# A minibinder for a putative pre-16S rRNA nuclease

Our target is a putative pre-16S rRNA nuclease, or possibly one domain of it, from a candidate division WWE3 bacterium: MPDKSRKDETLLGIDYGEANIGVALGRNGIATPVQIVSGKNSATAINELARISIENKVDKFILGLPLDHYGKETKQSLAVRAFAKLLKIRTKKPVEFQDENGTSIEALEQSIEMGIPMKKRNMKDHLSAALILRHYYSEKKVSS

Our starting point is a 65-residue minibinder: QGDEDDEGSEDDEELRAYLKELYRLQIEELEEQLSQPDAPRWPEWMRDFLEEGRAEFRAELRALQ

Backbone model:
Amino acid sequence: MPDKSRKDETLLGIDYGEANIGVALGRNGIATPVQIVSGKNSATAINELARISIENKVDKFILGLPLDHYGKETKQSLAVRAFAKLLKIRTKKPVEFQDENGTSIEALEQSIEMGIPMKKRNMKDHLSAALILRHYYSEKKVSS
Amino acid sequence: QGDEDDEGSEDDEELRAYLKELYRLQIEELEEQLSQPDAPRWPEWMRDFLEEGRAEFRAELRALQ
Repeated sequence: MPDKSRKDETLLGIDYGEANIGVALGRNGIATPVQIVSGKNSATAINELARISIENKVDKFILGLPLDHYGKETKQSLAVRAFAKLLKIRTKKPVEFQDENGTSIEALEQSIEMGIPMKKRNMKDHLSAALILRHYYSEKKVSS
Repeated sequence: QGDEDDEGSEDDEELRAYLKELYRLQIEELEEQLSQPDAPRWPEWMRDFLEEGRAEFRAELRALQ
């Protein structure tokens, strides 16, 4: 019987990109940006994420899925699905998708509202990963 | 109906070829790491972690062939 009421489940939020992969940790409804992993070699990236998942005792991955305005697959969303398959094989952990529509724009807007310098805004990928987890938690709260 | 079979057959072959390539790249990376001169000196859990990953991708590749 799945335990959907487990409140201490550890999540790893992933904002996949061909150059950079943003990583955030989620625990008890709190999303924390952690790091950026290079996306230039997917095999290296999968191995690094697998190691991070062991070190942080991750139970599940949440991957942002960048569909278009009409909910259709994009070149990027297909790449995310392939990456998710590799990650599931490598780690044997469940992978769920979170619709990423608007997450990168929201991350930029929040960095501006917080007064974060332009230089730090170039590190938006792990902030986007944290927003993916924040949206995931928001949808789970509605299912109380 | 045969339309479903024809449609699925062509897409399946393209997907299968794509997955074979991805799995081969994963295996190659793991083999490169295991072939490092220091690999025999690494902690046992580290070698086991890499070897398990290699075995899993090899099994997935065999299932596609």

Two binder helices lie across two target helices, one bearing Ala43 and Ile46, the other Ala82, Leu86, Ile89 and Arg90, with Lys92 in the loop beyond. Nothing here is measured: every structure and every effect on binding is a model's prediction. We compare each candidate with the incumbent, the best design so far.

## Around the target's Ile89 and Lys92

Once p.Glu56Gly is made, the binder is predicted to grip the target more loosely than the starting design does. Glu56, on the binder's second helix, forms a salt bridge with the target's Lys92. Glycine removes that charge and tends to loosen helices, and either may explain why the model no longer places the binder reliably.

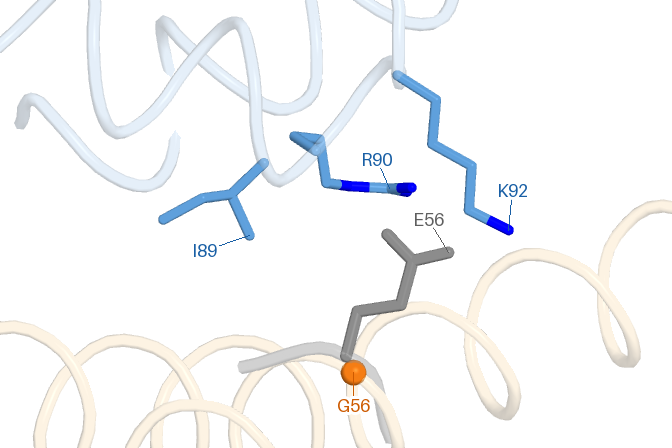
Here p.Glu56Gly is overlaid on the earlier pose, with the old side chain gray, the new residue orange and the target's Ile89, Arg90 and Lys92 blue. Throughout, dashed lines are the polar contacts of just the one model drawn; the description keeps to bonds found in a majority of the models.

With p.Leu19Phe/p.Gln26Glu/p.Glu56Gln, predicted affinity falls sharply. In the incumbent's first helix, Leu19 rests against the target's Lys85, and Gln26 against Ala43, Ile46 and Leu86. The candidate, whose position is uncertain, puts a charge into that nonpolar patch and neutralizes Lys92's partner. We cannot separate the three effects.

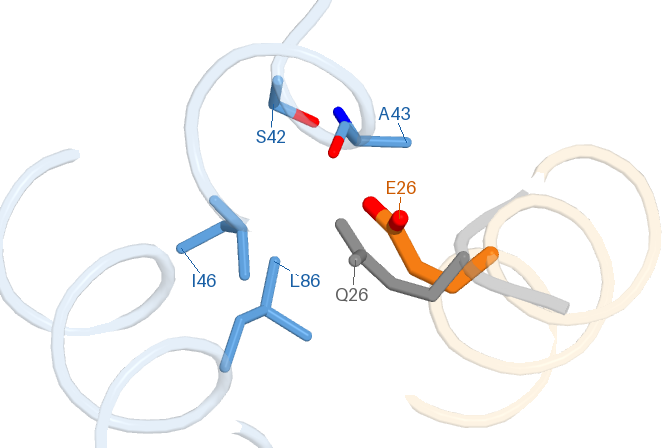
The p.Gln26Glu replacement is overlaid on the earlier pose near the target's Ala43, Ile46 and Leu86.

The p.Phe57Asp variant is expected to bind far more loosely. The binder's Phe57 covers the target's Leu86, Ile89 and Arg90, and without it no dependable complex emerges. A short, charged aspartate is presumably a poor cover for those greasy surfaces, even with an arginine nearby.

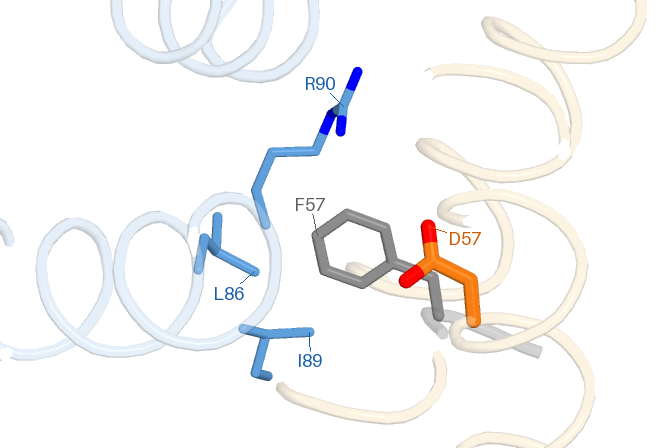
We see p.Phe57Asp on the earlier pose, facing the target's Leu86, Ile89 and Arg90.

The model classes p.Glu56Lys/p.Glu60Tyr as strongly affinity-reducing. The binder's partner for Lys92 becomes a like charge, while Glu60, which lies against the target's Ile89, becomes a bulky ring. Repulsion is a plausible cause, but the pose is unresolved and the tyrosine may contribute.

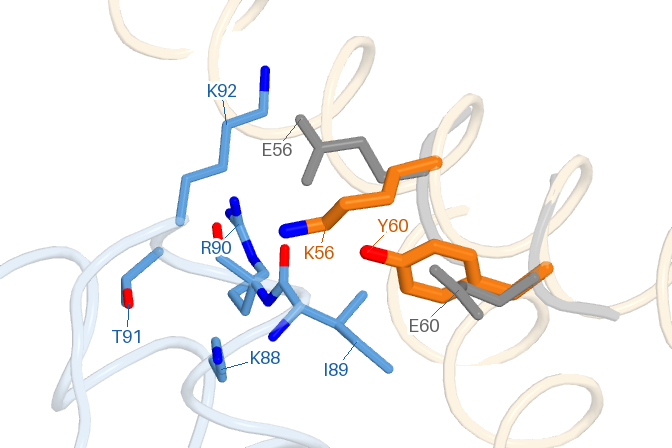
The pair p.Glu56Lys/p.Glu60Tyr is laid onto the earlier pose beside the target's Ile89 and Lys92.

## Around the target's Ala43 and Arg90

In the binder's first helix, p.Leu25Val is predicted to disfavor binding. Leu25 only grazes the target's Ala43, so contacts hardly explain why the placement becomes doubtful. Valine branches close to the backbone and may suit the helix less well.

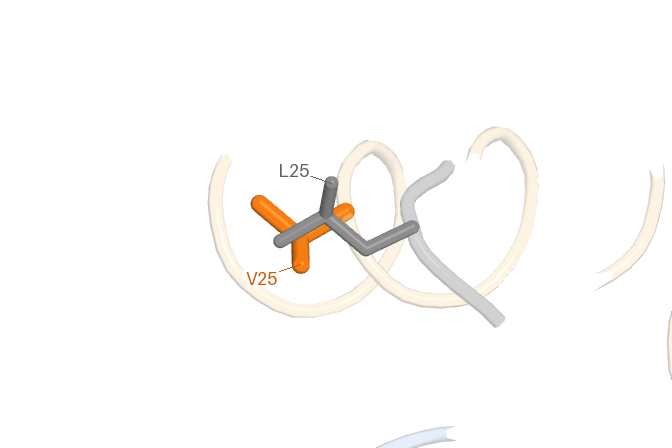
This is p.Leu25Val, with no target residue close enough to draw.

Once p.Gln26Met/p.Glu29Phe/p.Leu64Ala is made, the modelled grip is much looser than the incumbent's. The binder's Glu29 lies against the target's Ala43 and hydrogen-bonds to Thr44, while Leu64 has no lasting contact. The polar groups at 26 and 29 disappear together and no clear pose remains, so we cannot blame any one replacement.

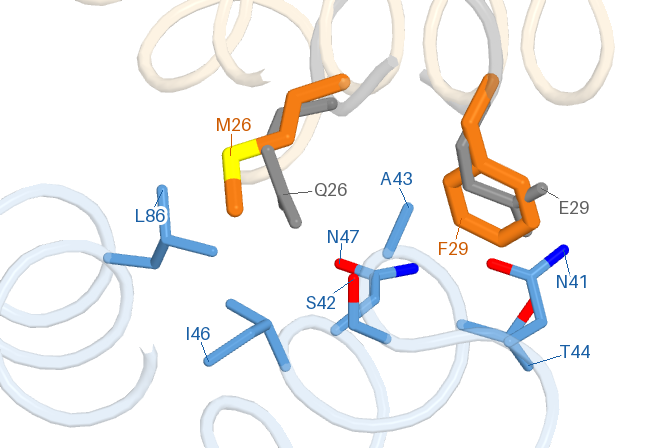
The earlier pose carries p.Gln26Met/p.Glu29Phe near the target's Ala43, Thr44, Ile46 and Leu86.

Where p.Leu25Gly/p.Glu52Tyr/p.Gly53Trp is made, computed affinity drops steeply. The binder's Gly53 just brushes the target's Arg90, and Glu52 has no steady partner. Two large rings may crowd the second helix's approach while glycine weakens the first helix, though we have no trustworthy pose to check.

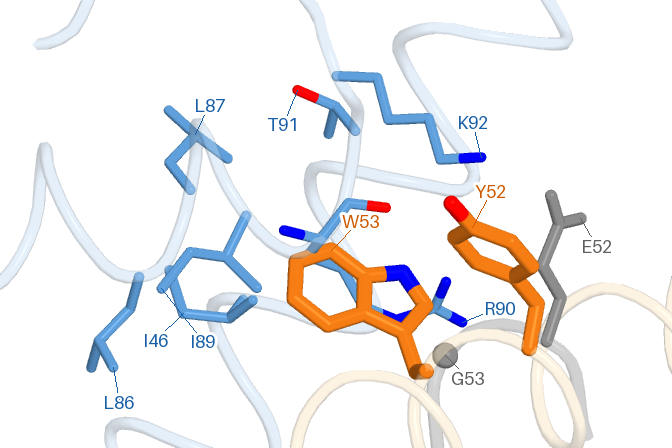
Here p.Glu52Tyr/p.Gly53Trp is superposed on the earlier pose near the target's Ile89, Arg90 and Lys92.

Once p.Phe49Tyr/p.Glu56Asp is adopted, the binder is predicted to bind far more tightly. Like the phenylalanine before it, Tyr49 on the second helix contacts the target's Ala50, Ile54 and Arg90. It adds a hydrogen bond to Arg90's backbone, presumably through its hydroxyl. The shorter Asp56 keeps the salt bridge to Lys92. The new bond is an appealing explanation, but the credit belongs to the pair, and this candidate becomes the incumbent.

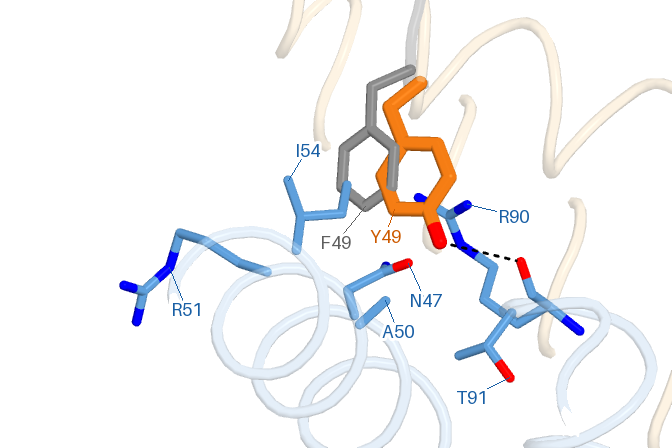
The p.Phe49Tyr replacement is shown among the target's Asn47, Ala50, Ile54 and Arg90.

On this background, p.Glu29Phe is modelled as strongly affinity-reducing. A phenyl ring cannot supply the hydrogen bond that the binder's glutamate makes to the target's Thr44. With nothing to compensate, that may be why the pose becomes uncertain.

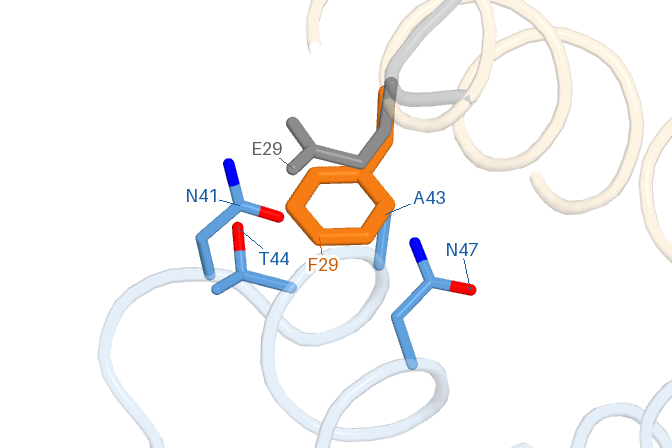
We see p.Glu29Phe laid onto the earlier pose by the target's Ala43, Thr44 and Asn47.

The combination p.Glu29Phe/p.Leu30Asp/p.Glu52Asp is predicted to favor binding. The binder's Phe29 gives up Thr44 and settles against the target's Ala43 and Asn47. Leu30 only skimmed Asn47 and Arg90, but Asp30 forms a salt bridge with Arg90, and the binder's Gln26 gains a hydrogen bond to the same arginine. There are losses too: Asp52 drops the bridge that Glu52 makes to Lys92 in the incumbent, and Tyr49 leaves Ile54 and loses a backbone hydrogen bond to Arg90.

The same phenylalanine therefore fares very differently in company. The Asp30 bridge may be what compensates, though it is never tested alone. All three replacements carry forward.

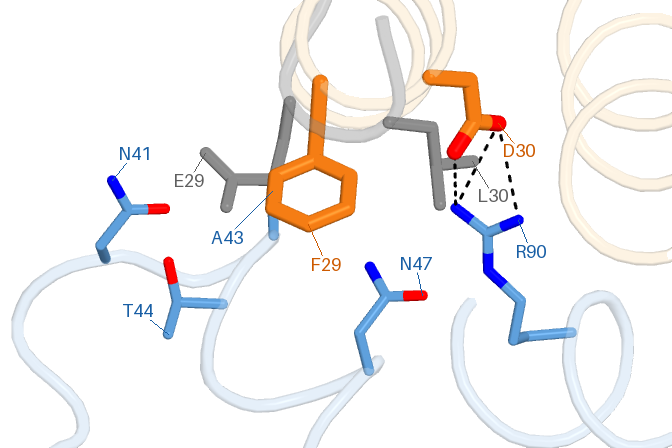
The pair p.Glu29Phe/p.Leu30Asp is shown with the target's Ala43, Thr44, Asn47 and Arg90.

## Along the binder's first helix

Once p.Glu14Val/p.Leu25Phe/p.Glu60Leu is made, we expect a much looser grip than the incumbent's. The binder's Glu14 lightly meets the target's Lys75 and Leu78, Leu25 skims Ser42 and Ala43, and Glu60 rests on Ile89. Removing acids near a lysine-rich surface may hurt, but no reliable placement is found and the cause stays open.

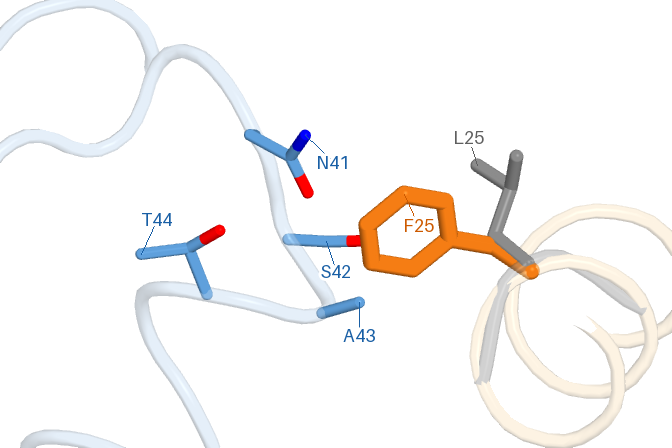
Here p.Leu25Phe is overlaid on the earlier pose near the target's Ser42, Ala43 and Thr44.

With p.Glu21Arg/p.Gln26Met, predicted affinity falls a long way. The binder's Glu21 has no stable contact, whereas Gln26 now hydrogen-bonds to the target's Arg90 and the backbone of Ser42 while touching Ala43 and Ile46. Methionine cannot stand in for that amide, which may explain the unsettled pose, although the charge reversal at 21 could also matter.

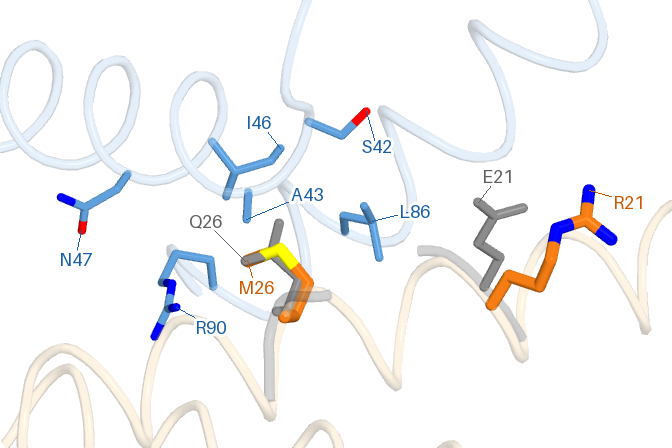
We see p.Glu21Arg/p.Gln26Met with the target's Ser42, Ala43, Ile46 and Arg90.

The p.Tyr23Ile variant is computed to bind more loosely. The binder's Tyr23 spans the target's Leu86 and Ile89, but isoleucine scarcely reaches Leu86. Elsewhere, the binder's Glu60 gains a salt bridge to Lys85 and Tyr49 trades Asn47 for Ile54, while Leu15 leaves Ala82. These shifts apparently do not make up for the ring's coverage.

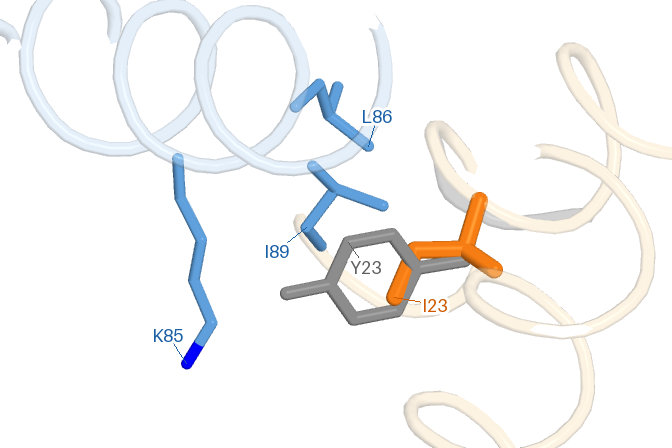
The p.Tyr23Ile replacement faces the target's Lys85, Leu86 and Ile89.

The prediction for p.Tyr18Met is affinity-enhancing. The binder's Tyr18 lies on the target's Ala79 and Ala82, and methionine keeps both while also reaching Leu78. Nearby, the binder's Asp11 picks up Glu73, and Leu15 picks up Arg81. A flexible nonpolar chain probably follows this shallow surface better than a rigid ring. This candidate is our new incumbent.

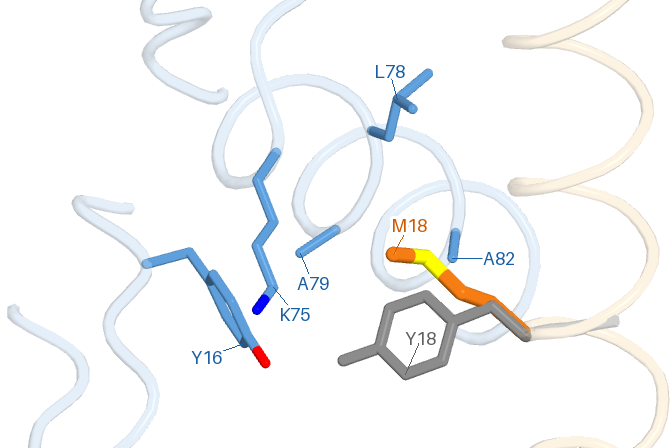
Here p.Tyr18Met sits by the target's Leu78, Ala79 and Ala82.

Early in the same helix, p.Asp11Pro has a roughly neutral predicted influence on binding. The binder's Asp11 touches the target's Glu73 and Leu78, and proline retains only Leu78. The Glu73 contact seems dispensable, and proline is often tolerated near the start of a helix. The incumbent stays.

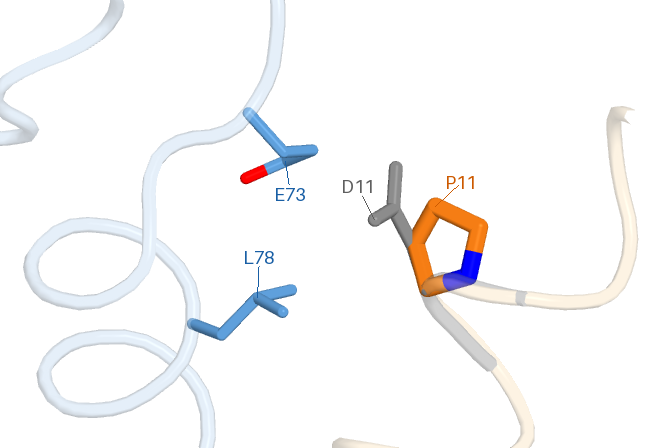
The p.Asp11Pro replacement is shown beside the target's Glu73 and Leu78.

Once p.Leu19Val/p.Gln26Ala is made, the binder is expected to hold the target far more loosely. Both side chains shrink: valine has less reach toward the target's Ala82 and Lys85, and alanine cannot make Gln26's hydrogen bonds to Ser42 and Arg90. Either loss could account for the indeterminate pose.

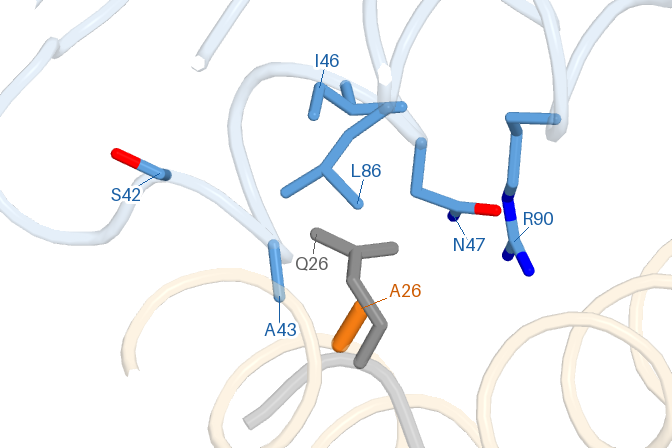
We see p.Gln26Ala among the target's Ser42, Ala43, Ile46 and Arg90.

## The interface as a whole

The best design carries p.Tyr18Met/p.Glu29Phe/p.Leu30Asp/p.Phe49Tyr/p.Glu52Asp/p.Glu56Asp. It is predicted to bind far better than the starting design, with a confidently modelled interface.

Its sequence is: QGDEDDEGSEDDEELRAMLKELYRLQIEFDEEQLSQPDAPRWPEWMRDYLEDGRADFRAELRALQ

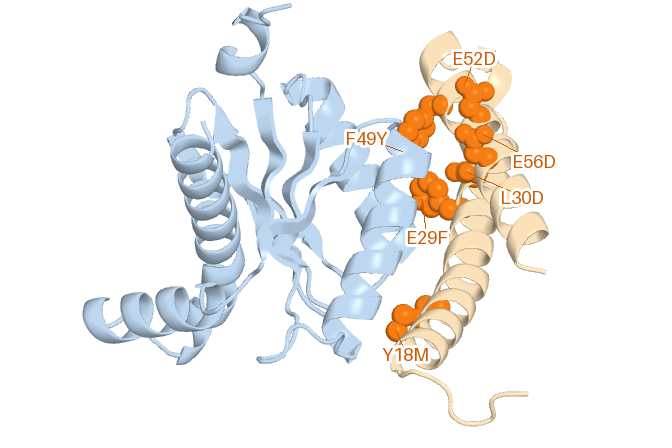
The whole final complex has the target in pale blue, the binder in pale orange and the side chains that differ from the start as orange spheres.

So what does this target want? The predictions favor nonpolar coverage of its helix from Leu78 to Ile89. The binder supplies a flexible methionine at 18, leucines at 15, 19 and 22, and aromatic rings at 23 and 57 over Leu86 and Ile89.

Around that core, they favor acids facing the target's basic residues, notably binder position 56 opposite Lys92 and 30 opposite Arg90. The final model also pairs the binder's Glu7 with Lys72. Glutamine at 26 links the target's Ser42 and Arg90, and tyrosine at 49 ends up hydrogen-bonded to Asn47. Phenylalanine at 29 is favored only alongside the aspartates at 30 and 52.

The predictions argue against an aspartate at 57, a smaller branched residue at 23 or 25, and loss of the acid at 56. Every candidate that replaces Gln26, Leu19 or Glu60 also fares much worse, but always with other replacements present, so the case for keeping those three is less direct.